Designing an antibody Fv against a bacterial HicB family protein

Target, a bacterial HicB family protein: MDVNKYTYKVFWSEEDQEYVATVAEFPSLSWLASDRQKAESGLLHLVAEVIEDLEQNGEKAPVPLG

Starting Fv, numbered sequentially along each chain: VH: EVQLVQSGPEVKKPGASIKVSCRASGYTFTDRYITWVRQAPGQGLEWMGWIDPESGDTNSAQKFQGRVTMTTDTSTSTAYMEVRSLRSDDTAVYYCARLTKANYYPATIAYWGQGTLVTVSS VL: DIVMTQSPLSLPVTLGQPASISCRSSRGFLGFRAAASINWFQQRPGQSPRRLIHNLDDRSSGVPDRFSGSGSRTDFTLKISRVEAEDVGVYYCMQSLELPYTFGQGTKVEIK

A model of the two together, with the target as the first chain:
């Protein structure tokens, strides 16, 4: 599964004073970091680990939205 | 600006109860957990538990279960932590802090209250 | 419970010199998410704790770049590349991998 095909969004959070990365196909996942690149990279690694856990449990990963 | 402002210091006798308040501002109160951490004089930090203001769900360290109640009032954006049956070794500074919701990535604490000294003496 | 063990507990340092604080966990932190559960806090005399680092190595806003975090598995380190007078205080690691969350005992940094 190519994690780069999911729909990522990175925005600044005034409440957290950090960048927040989110992914549409995994609405419960986010990653907070001090800069945009760290937020995006952190979320990519998190998604990769979640997909690995789903596969080990015999569960299907979400299909990329486009 | 995120702020957590706690109630003032208190002196209690053994066997009494204490309820510490923590008023939050600068963010949507129901979007983050409130966690409580205490520090006995000259000692390190000890995690007590958290509350989700949205659902009212709590989790407490086993040491505190049965004696500690955490609540919130979302209309005033205020969290409360009550310790019952106080003992002299409950003398500590009690901090509230804002915790991320931890279900899907590691939790962290970015903002701390000023602390509330609770002294338990006979 | 995961026990976090810091060393040293007392760290006298010379101004301008490096300092290193170790935090060891009683259990292996394996994988990206687990390692990212390591946090470092600074508590200056008379103040509330302040977060320095979360996600293992991600400095909070306003934290000088002389502070860095690293580590893996059971061994984690906070480094101060060049100690300044304002760095006096107690430093705590914290894990948020599993409930109950736990702190190390603290390392008191003071100028000698």

Every structure and outcome here comes from computer prediction, with nothing measured in a lab.

1. What happens when light-chain phenylalanine 32 is changed to methionine? Result: Predicted affinity decreases. Met32 keeps the contacts with target Trp31, Gly42 and His45 and the backbone hydrogen bond to target Glu49, so phenylalanine's shape may simply fit better. The parent sequence, meaning the best design so far, changes only when a round improves on it.

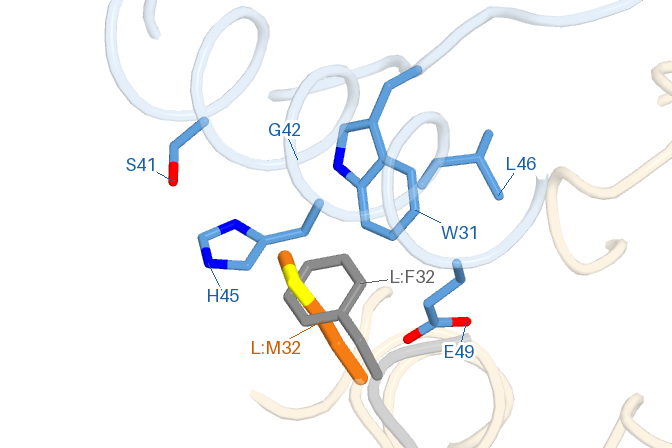
Light-chain phenylalanine 32 (gray) to methionine (orange), with target residues including Trp31, Gly42 and His45 (blue). Throughout, dashed lines are the polar contacts of just the one model drawn; some don't hold up in repeat predictions, and the text doesn't count them.

2. What follows from mutating light-chain tyrosine 101 to phenylalanine? Result: The design is predicted to bind better and becomes the parent sequence. Neither residue at this CDR-L3 position steadily touches the target, so contacts do not explain why removing the hydroxyl helps.

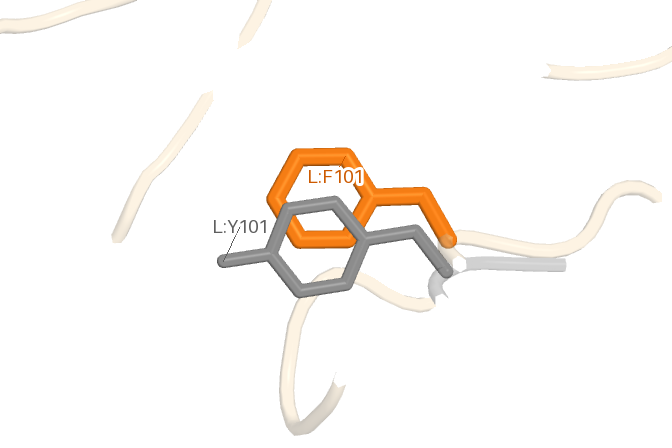
Light-chain tyrosine 101 to phenylalanine, with no target residue nearby.

3. How does light-chain asparagine 55 to leucine fare? Result: It is predicted to bind worse. In CDR-L2, Asn55 rests against target Trp31 and hydrogen-bonds to the backbone of target Leu32. Leucine touches target Trp31 and Ala33 but cannot make that bond, which probably explains the decline.

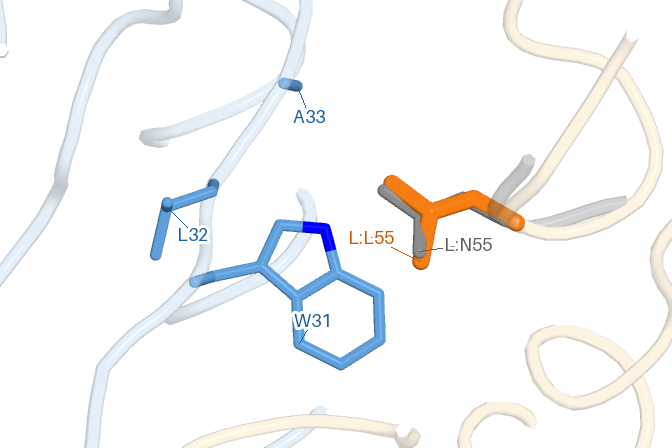
Light-chain asparagine 55 to leucine, with target Trp31, Leu32 and Ala33.

4. What does light-chain glycine 31 to aspartate do? Result: Predicted affinity decreases. This CDR-L1 glycine only grazes target Glu49, whereas aspartate presses a negative charge against it. Repulsion or crowding may outweigh the contacts gained by heavy-chain Tyr104 and Tyr105.

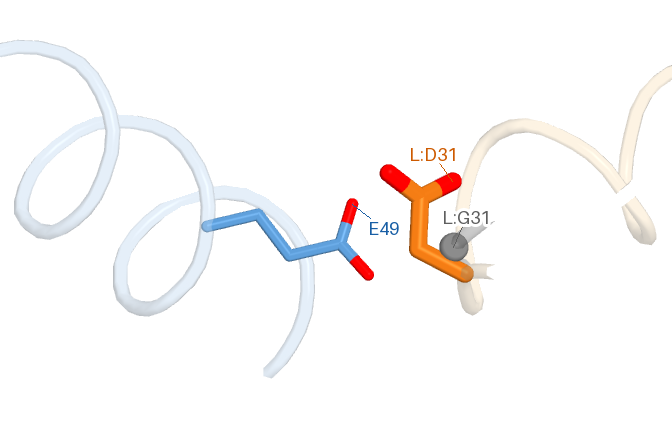
Light-chain glycine 31 to aspartate, with target Glu49.

5. What if heavy-chain tyrosine 105 to arginine is paired with light-chain histidine 54 to leucine? Result: Predicted affinity decreases sharply. CDR-H3 loses its tyrosine contact with target Trp31, and the framework histidine's hydrogen bond to target Glu18 disappears, as do the bonds from heavy-chain Thr28 to target Glu15. Either mutation, or both, could be responsible.

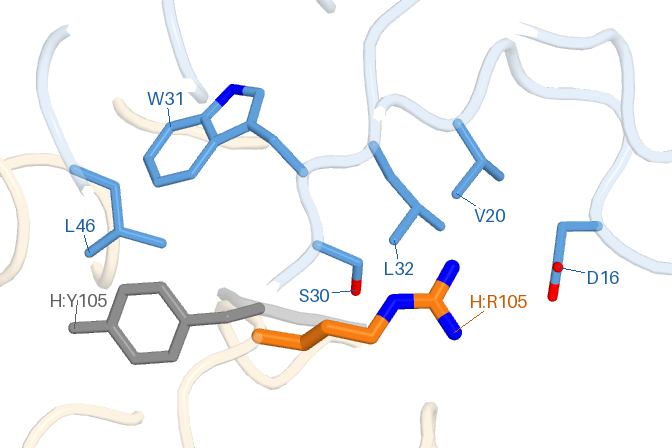
Heavy-chain tyrosine 105 to arginine, with target residues including Ser30, Trp31 and Leu32.

6. How do light-chain arginine 33 to valine and light-chain aspartate 58 to methionine fare together? Result: The design is predicted to bind far worse. Arg33 normally touches target Leu46 and bonds through its backbone to target Glu49, while Asp58 hydrogen-bonds to target Ser34 and forms a salt bridge with target Lys38. Methionine cannot supply that polar chemistry, but no reliable complex emerges and the two effects cannot be separated.

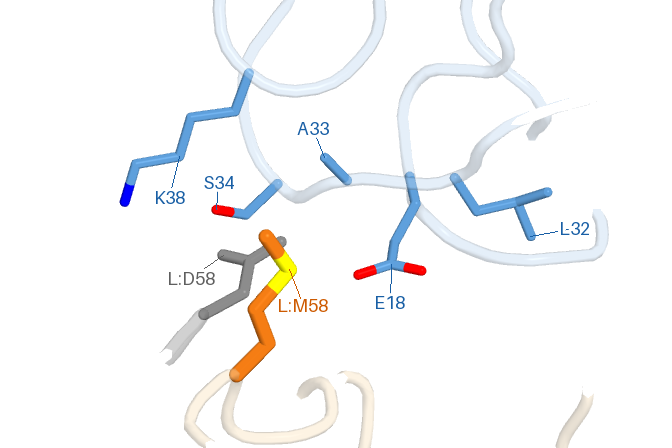
Light-chain aspartate 58 to methionine, with target residues including Glu18, Ser34 and Lys38.

7. What is the effect of light-chain phenylalanine 32 to histidine? Result: There is a decrease in predicted affinity, despite new heavy-chain contacts. Histidine still reaches target Trp31, His45 and Glu49 but loses Gly42. Its smaller, more polar ring may cover this surface less well.

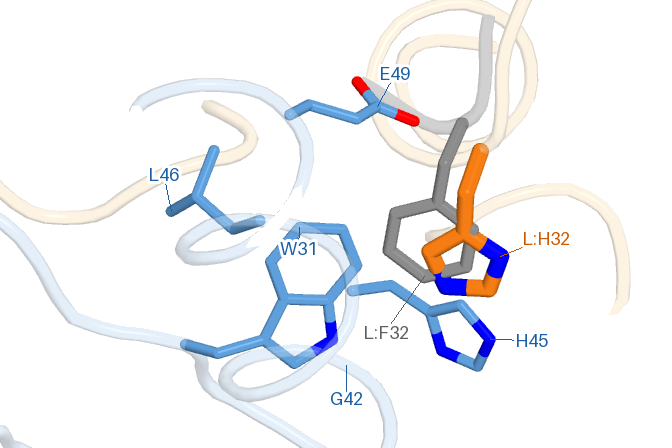
Light-chain phenylalanine 32 to histidine, with target residues including Trp31, Gly42 and His45.

8. What about light-chain phenylalanine 32 to glycine? Result: Predicted affinity decreases greatly, and the Fv can no longer be placed with confidence. Removing the ring that lies against target Trp31, Gly42 and His45 probably takes away an anchor.

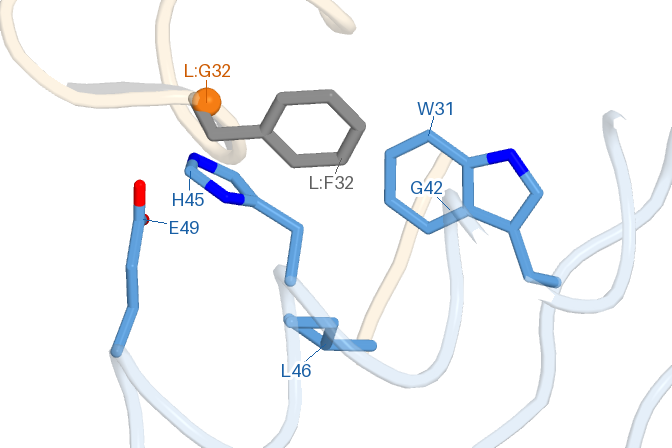
Light-chain phenylalanine 32 to glycine, with target residues including Trp31, Gly42 and His45.

9. What comes of heavy-chain proline 106 to leucine with light-chain asparagine 55 to leucine? Result: This pair is predicted to bind far worse. Both original residues touch target Trp31, and their replacements have no dependable modelled position. The light-chain mutation costs less alone in round 3, suggesting that replacing proline adds to the loss.

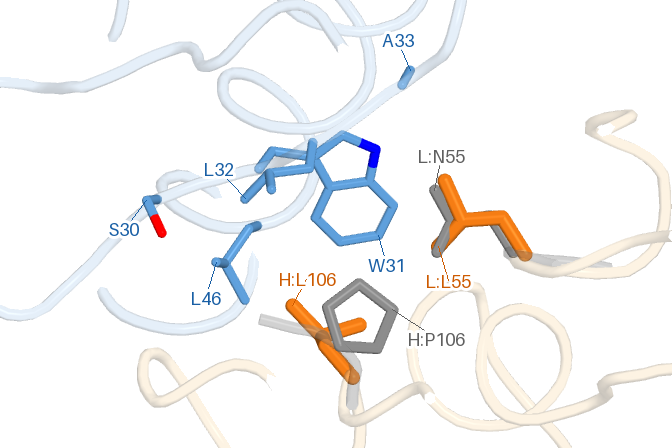
Heavy-chain proline 106 and light-chain asparagine 55, each to leucine, with target residues including Trp31 and Leu32.

10. What happens with heavy-chain tyrosine 27 to glutamine plus light-chain phenylalanine 32 to lysine? Result: Predicted affinity decreases steeply, leaving the binding arrangement uncertain. One aromatic ring is removed from beside target Glu15 and another from beside target Trp31. Charged lysine plausibly suits the latter site poorly, although this round isolates neither mutation.

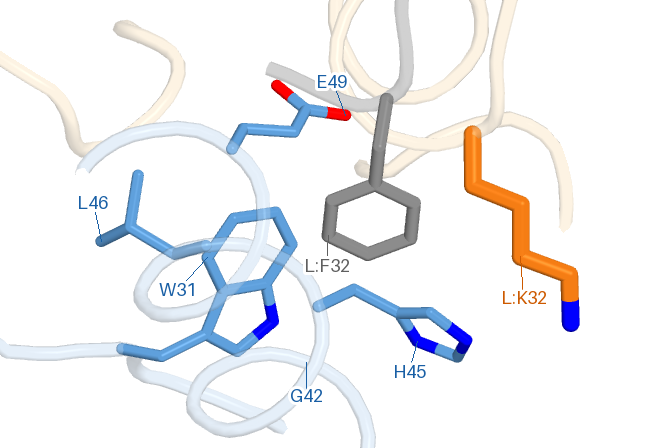
Light-chain phenylalanine 32 to lysine, with target residues including Trp31, His45 and Glu49.

11. How does light-chain aspartate 57 to tyrosine turn out? Result: The variant is predicted to bind worse. This CDR-L2 aspartate just brushes target Lys38, while tyrosine makes no lasting contact. A weak charge attraction may be lost.

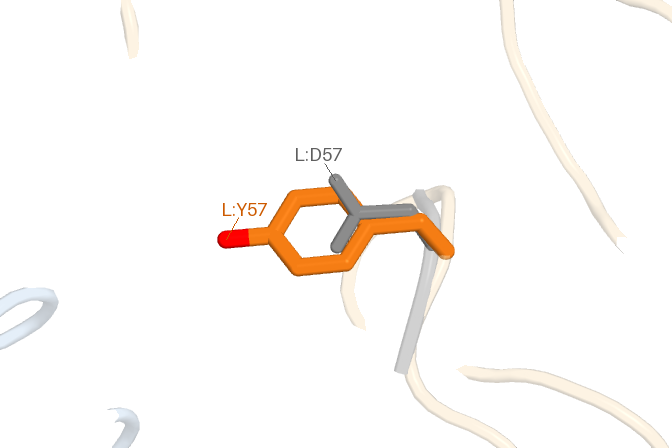
Light-chain aspartate 57 to tyrosine, with no target residue close enough to show.

12. What if heavy-chain tyrosine 104 to leucine accompanies light-chain asparagine 55 to isoleucine? Result: A large decrease in predicted affinity follows, with no trustworthy model of the complex. Tyr104 only skims target Ser30 in the parent sequence, whereas Asn55 bonds to the backbone of target Leu32. Isoleucine's side chain cannot make that bond, but both mutations may contribute.

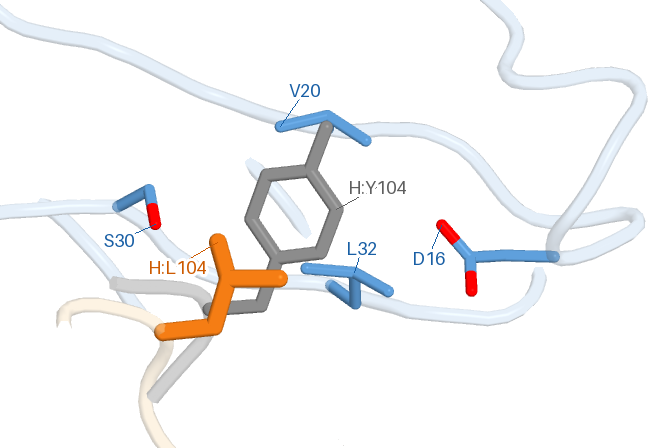
Heavy-chain tyrosine 104 to leucine, with target Asp16, Val20, Ser30 and Leu32.

13. What does heavy-chain asparagine 103 to aspartate do? Result: Predicted affinity is about the same, and the mutation is not kept. This CDR-H3 asparagine lightly touches target Ser28 and Ser30, and aspartate grazes only Ser28. Such marginal contact may explain why the added charge is tolerated.

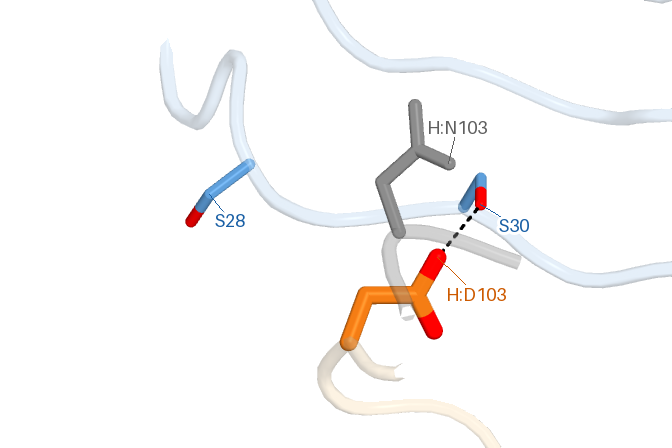
Heavy-chain asparagine 103 to aspartate, with target Ser28 and Ser30.

14. How do heavy-chain glycine 26 to arginine and light-chain alanine 36 to serine fare together? Result: Predicted affinity increases greatly, and both join the parent sequence. Position 26 in CDR-H1 has no consistent target contact before or after, and Ser36 in CDR-L1 meets target Trp31 as alanine does. Heavy-chain Thr100 gains contact with target Leu32, but the contacts neither fully explain the gain nor assign it to one mutation.

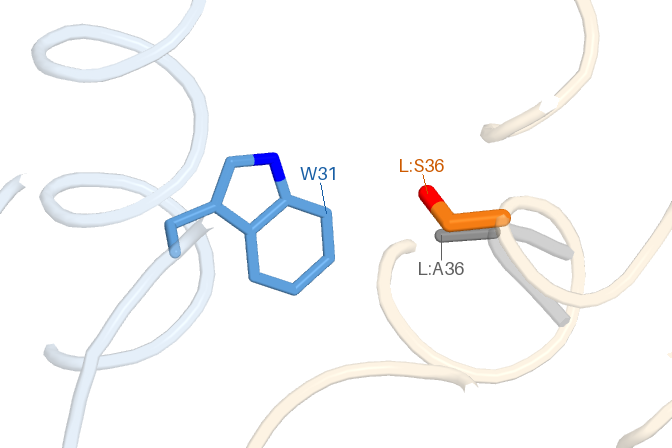
Light-chain alanine 36 to serine, with target Trp31.

15. What follows from light-chain glycine 31 to leucine? Result: The design is predicted to bind worse. Leucine leans on target Glu49, which glycine hardly reaches, and CDR-H3 contacts shift, with heavy-chain Tyr104 leaving target Ser28 and Leu29 for Val20. Since aspartate also fares worse here, bulk may matter regardless of charge.

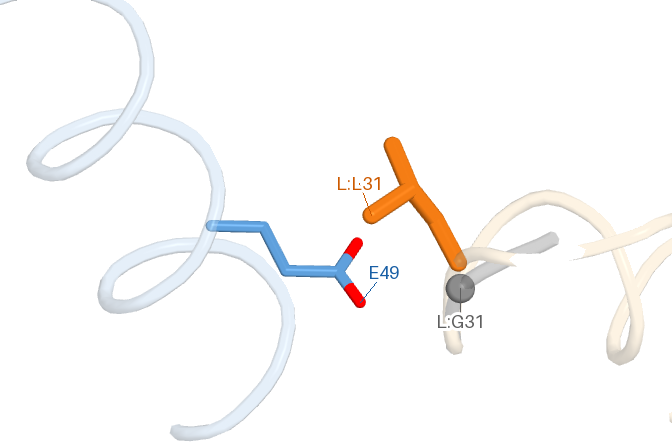
Light-chain glycine 31 to leucine, with target Glu49.

16. What is the effect of heavy-chain aspartate 57 to asparagine? Result: Predicted binding is essentially unchanged, and the parent sequence stays. Neither residue at this CDR-H2 position holds a contact with the target, consistent with its charge mattering little.

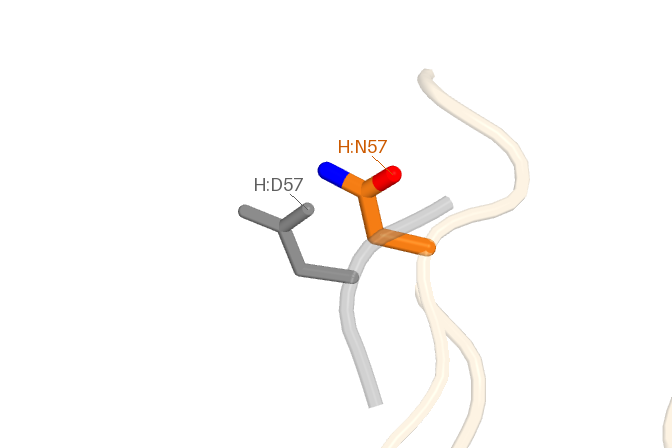
Heavy-chain aspartate 57 to asparagine, with no target residue nearby.

17. What about heavy-chain proline 106 to alanine? Result: Predicted affinity decreases sharply. Alanine still touches target Trp31, but heavy-chain Thr100 and Tyr105 lose contact with target Leu32 and Ser30 respectively, and heavy-chain Thr28 loses its backbone bond to target Glu15. Proline's rigidity probably holds CDR-H3 in shape.

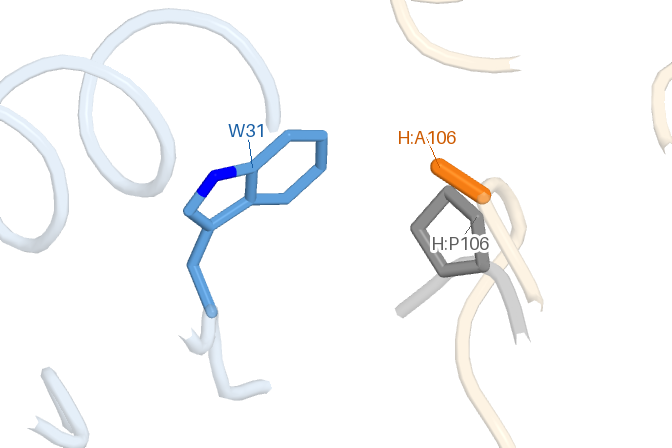
Heavy-chain proline 106 to alanine, with target Trp31.

18. How does light-chain phenylalanine 32 to tyrosine fare? Result: It is predicted to bind worse. Tyrosine keeps phenylalanine's contacts, but packing is lost between heavy-chain Thr100 and target Leu32, heavy-chain Tyr105 and target Ser30, and light-chain His54 and target Glu18. Accommodating the hydroxyl may shift the interface.

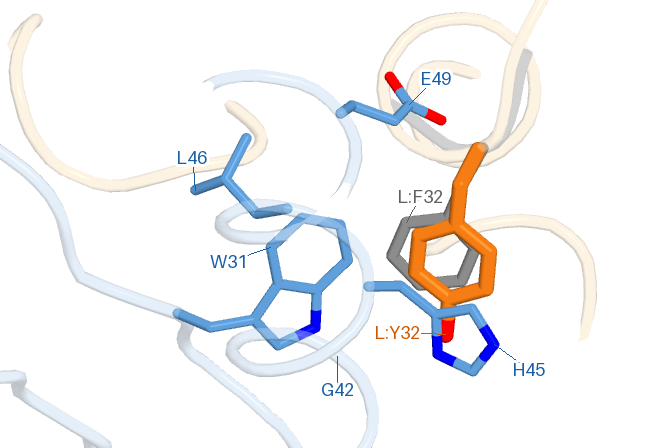
Light-chain phenylalanine 32 to tyrosine, with target residues including Trp31, Gly42 and His45.

The best design comes from round 14 and is predicted to bind far better than the start. It carries light-chain tyrosine 101 to phenylalanine, light-chain alanine 36 to serine and heavy-chain glycine 26 to arginine.

Final Fv: VH: EVQLVQSGPEVKKPGASIKVSCRASRYTFTDRYITWVRQAPGQGLEWMGWIDPESGDTNSAQKFQGRVTMTTDTSTSTAYMEVRSLRSDDTAVYYCARLTKANYYPATIAYWGQGTLVTVSS VL: DIVMTQSPLSLPVTLGQPASISCRSSRGFLGFRAASSINWFQQRPGQSPRRLIHNLDDRSSGVPDRFSGSGSRTDFTLKISRVEAEDVGVYYCMQSLELPFTFGQGTKVEIK

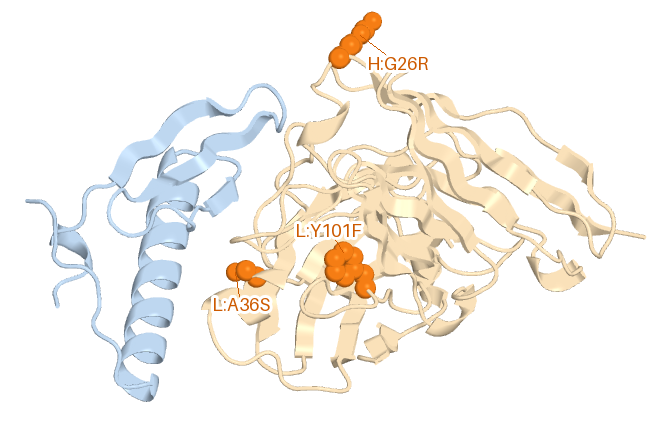
The final complex, with the target pale blue, the Fv pale orange and the mutated side chains as orange spheres.

The predictions favor a binder that surrounds target Trp31 with light-chain Phe32, Ser36 and Asn55 and heavy-chain Tyr105 and Pro106. Single mutations support a nonpolar aromatic ring at light-chain 32, a hydrogen-bonding side chain at light-chain 55 and rigid proline at heavy-chain 106. Light-chain Phe101 is also favored, as are heavy-chain Arg26 and light-chain Ser36 as a pair, for reasons the contacts leave unclear.

Around this core, the favored design keeps polar partners: heavy-chain Thr28, Arg32 and Arg98 for target Glu15 and Asp16, light-chain Arg51 and His54 for target Glu18, and light-chain Asp58 for target Ser34 and Lys38, though none is tested alone. The predictions argue against replacing the interface's hydrogen-bonding residues with hydrophobic ones, enlarging light-chain Gly31, putting tyrosine in place of light-chain Asp57, or exchanging light-chain Phe32 even for a close relative.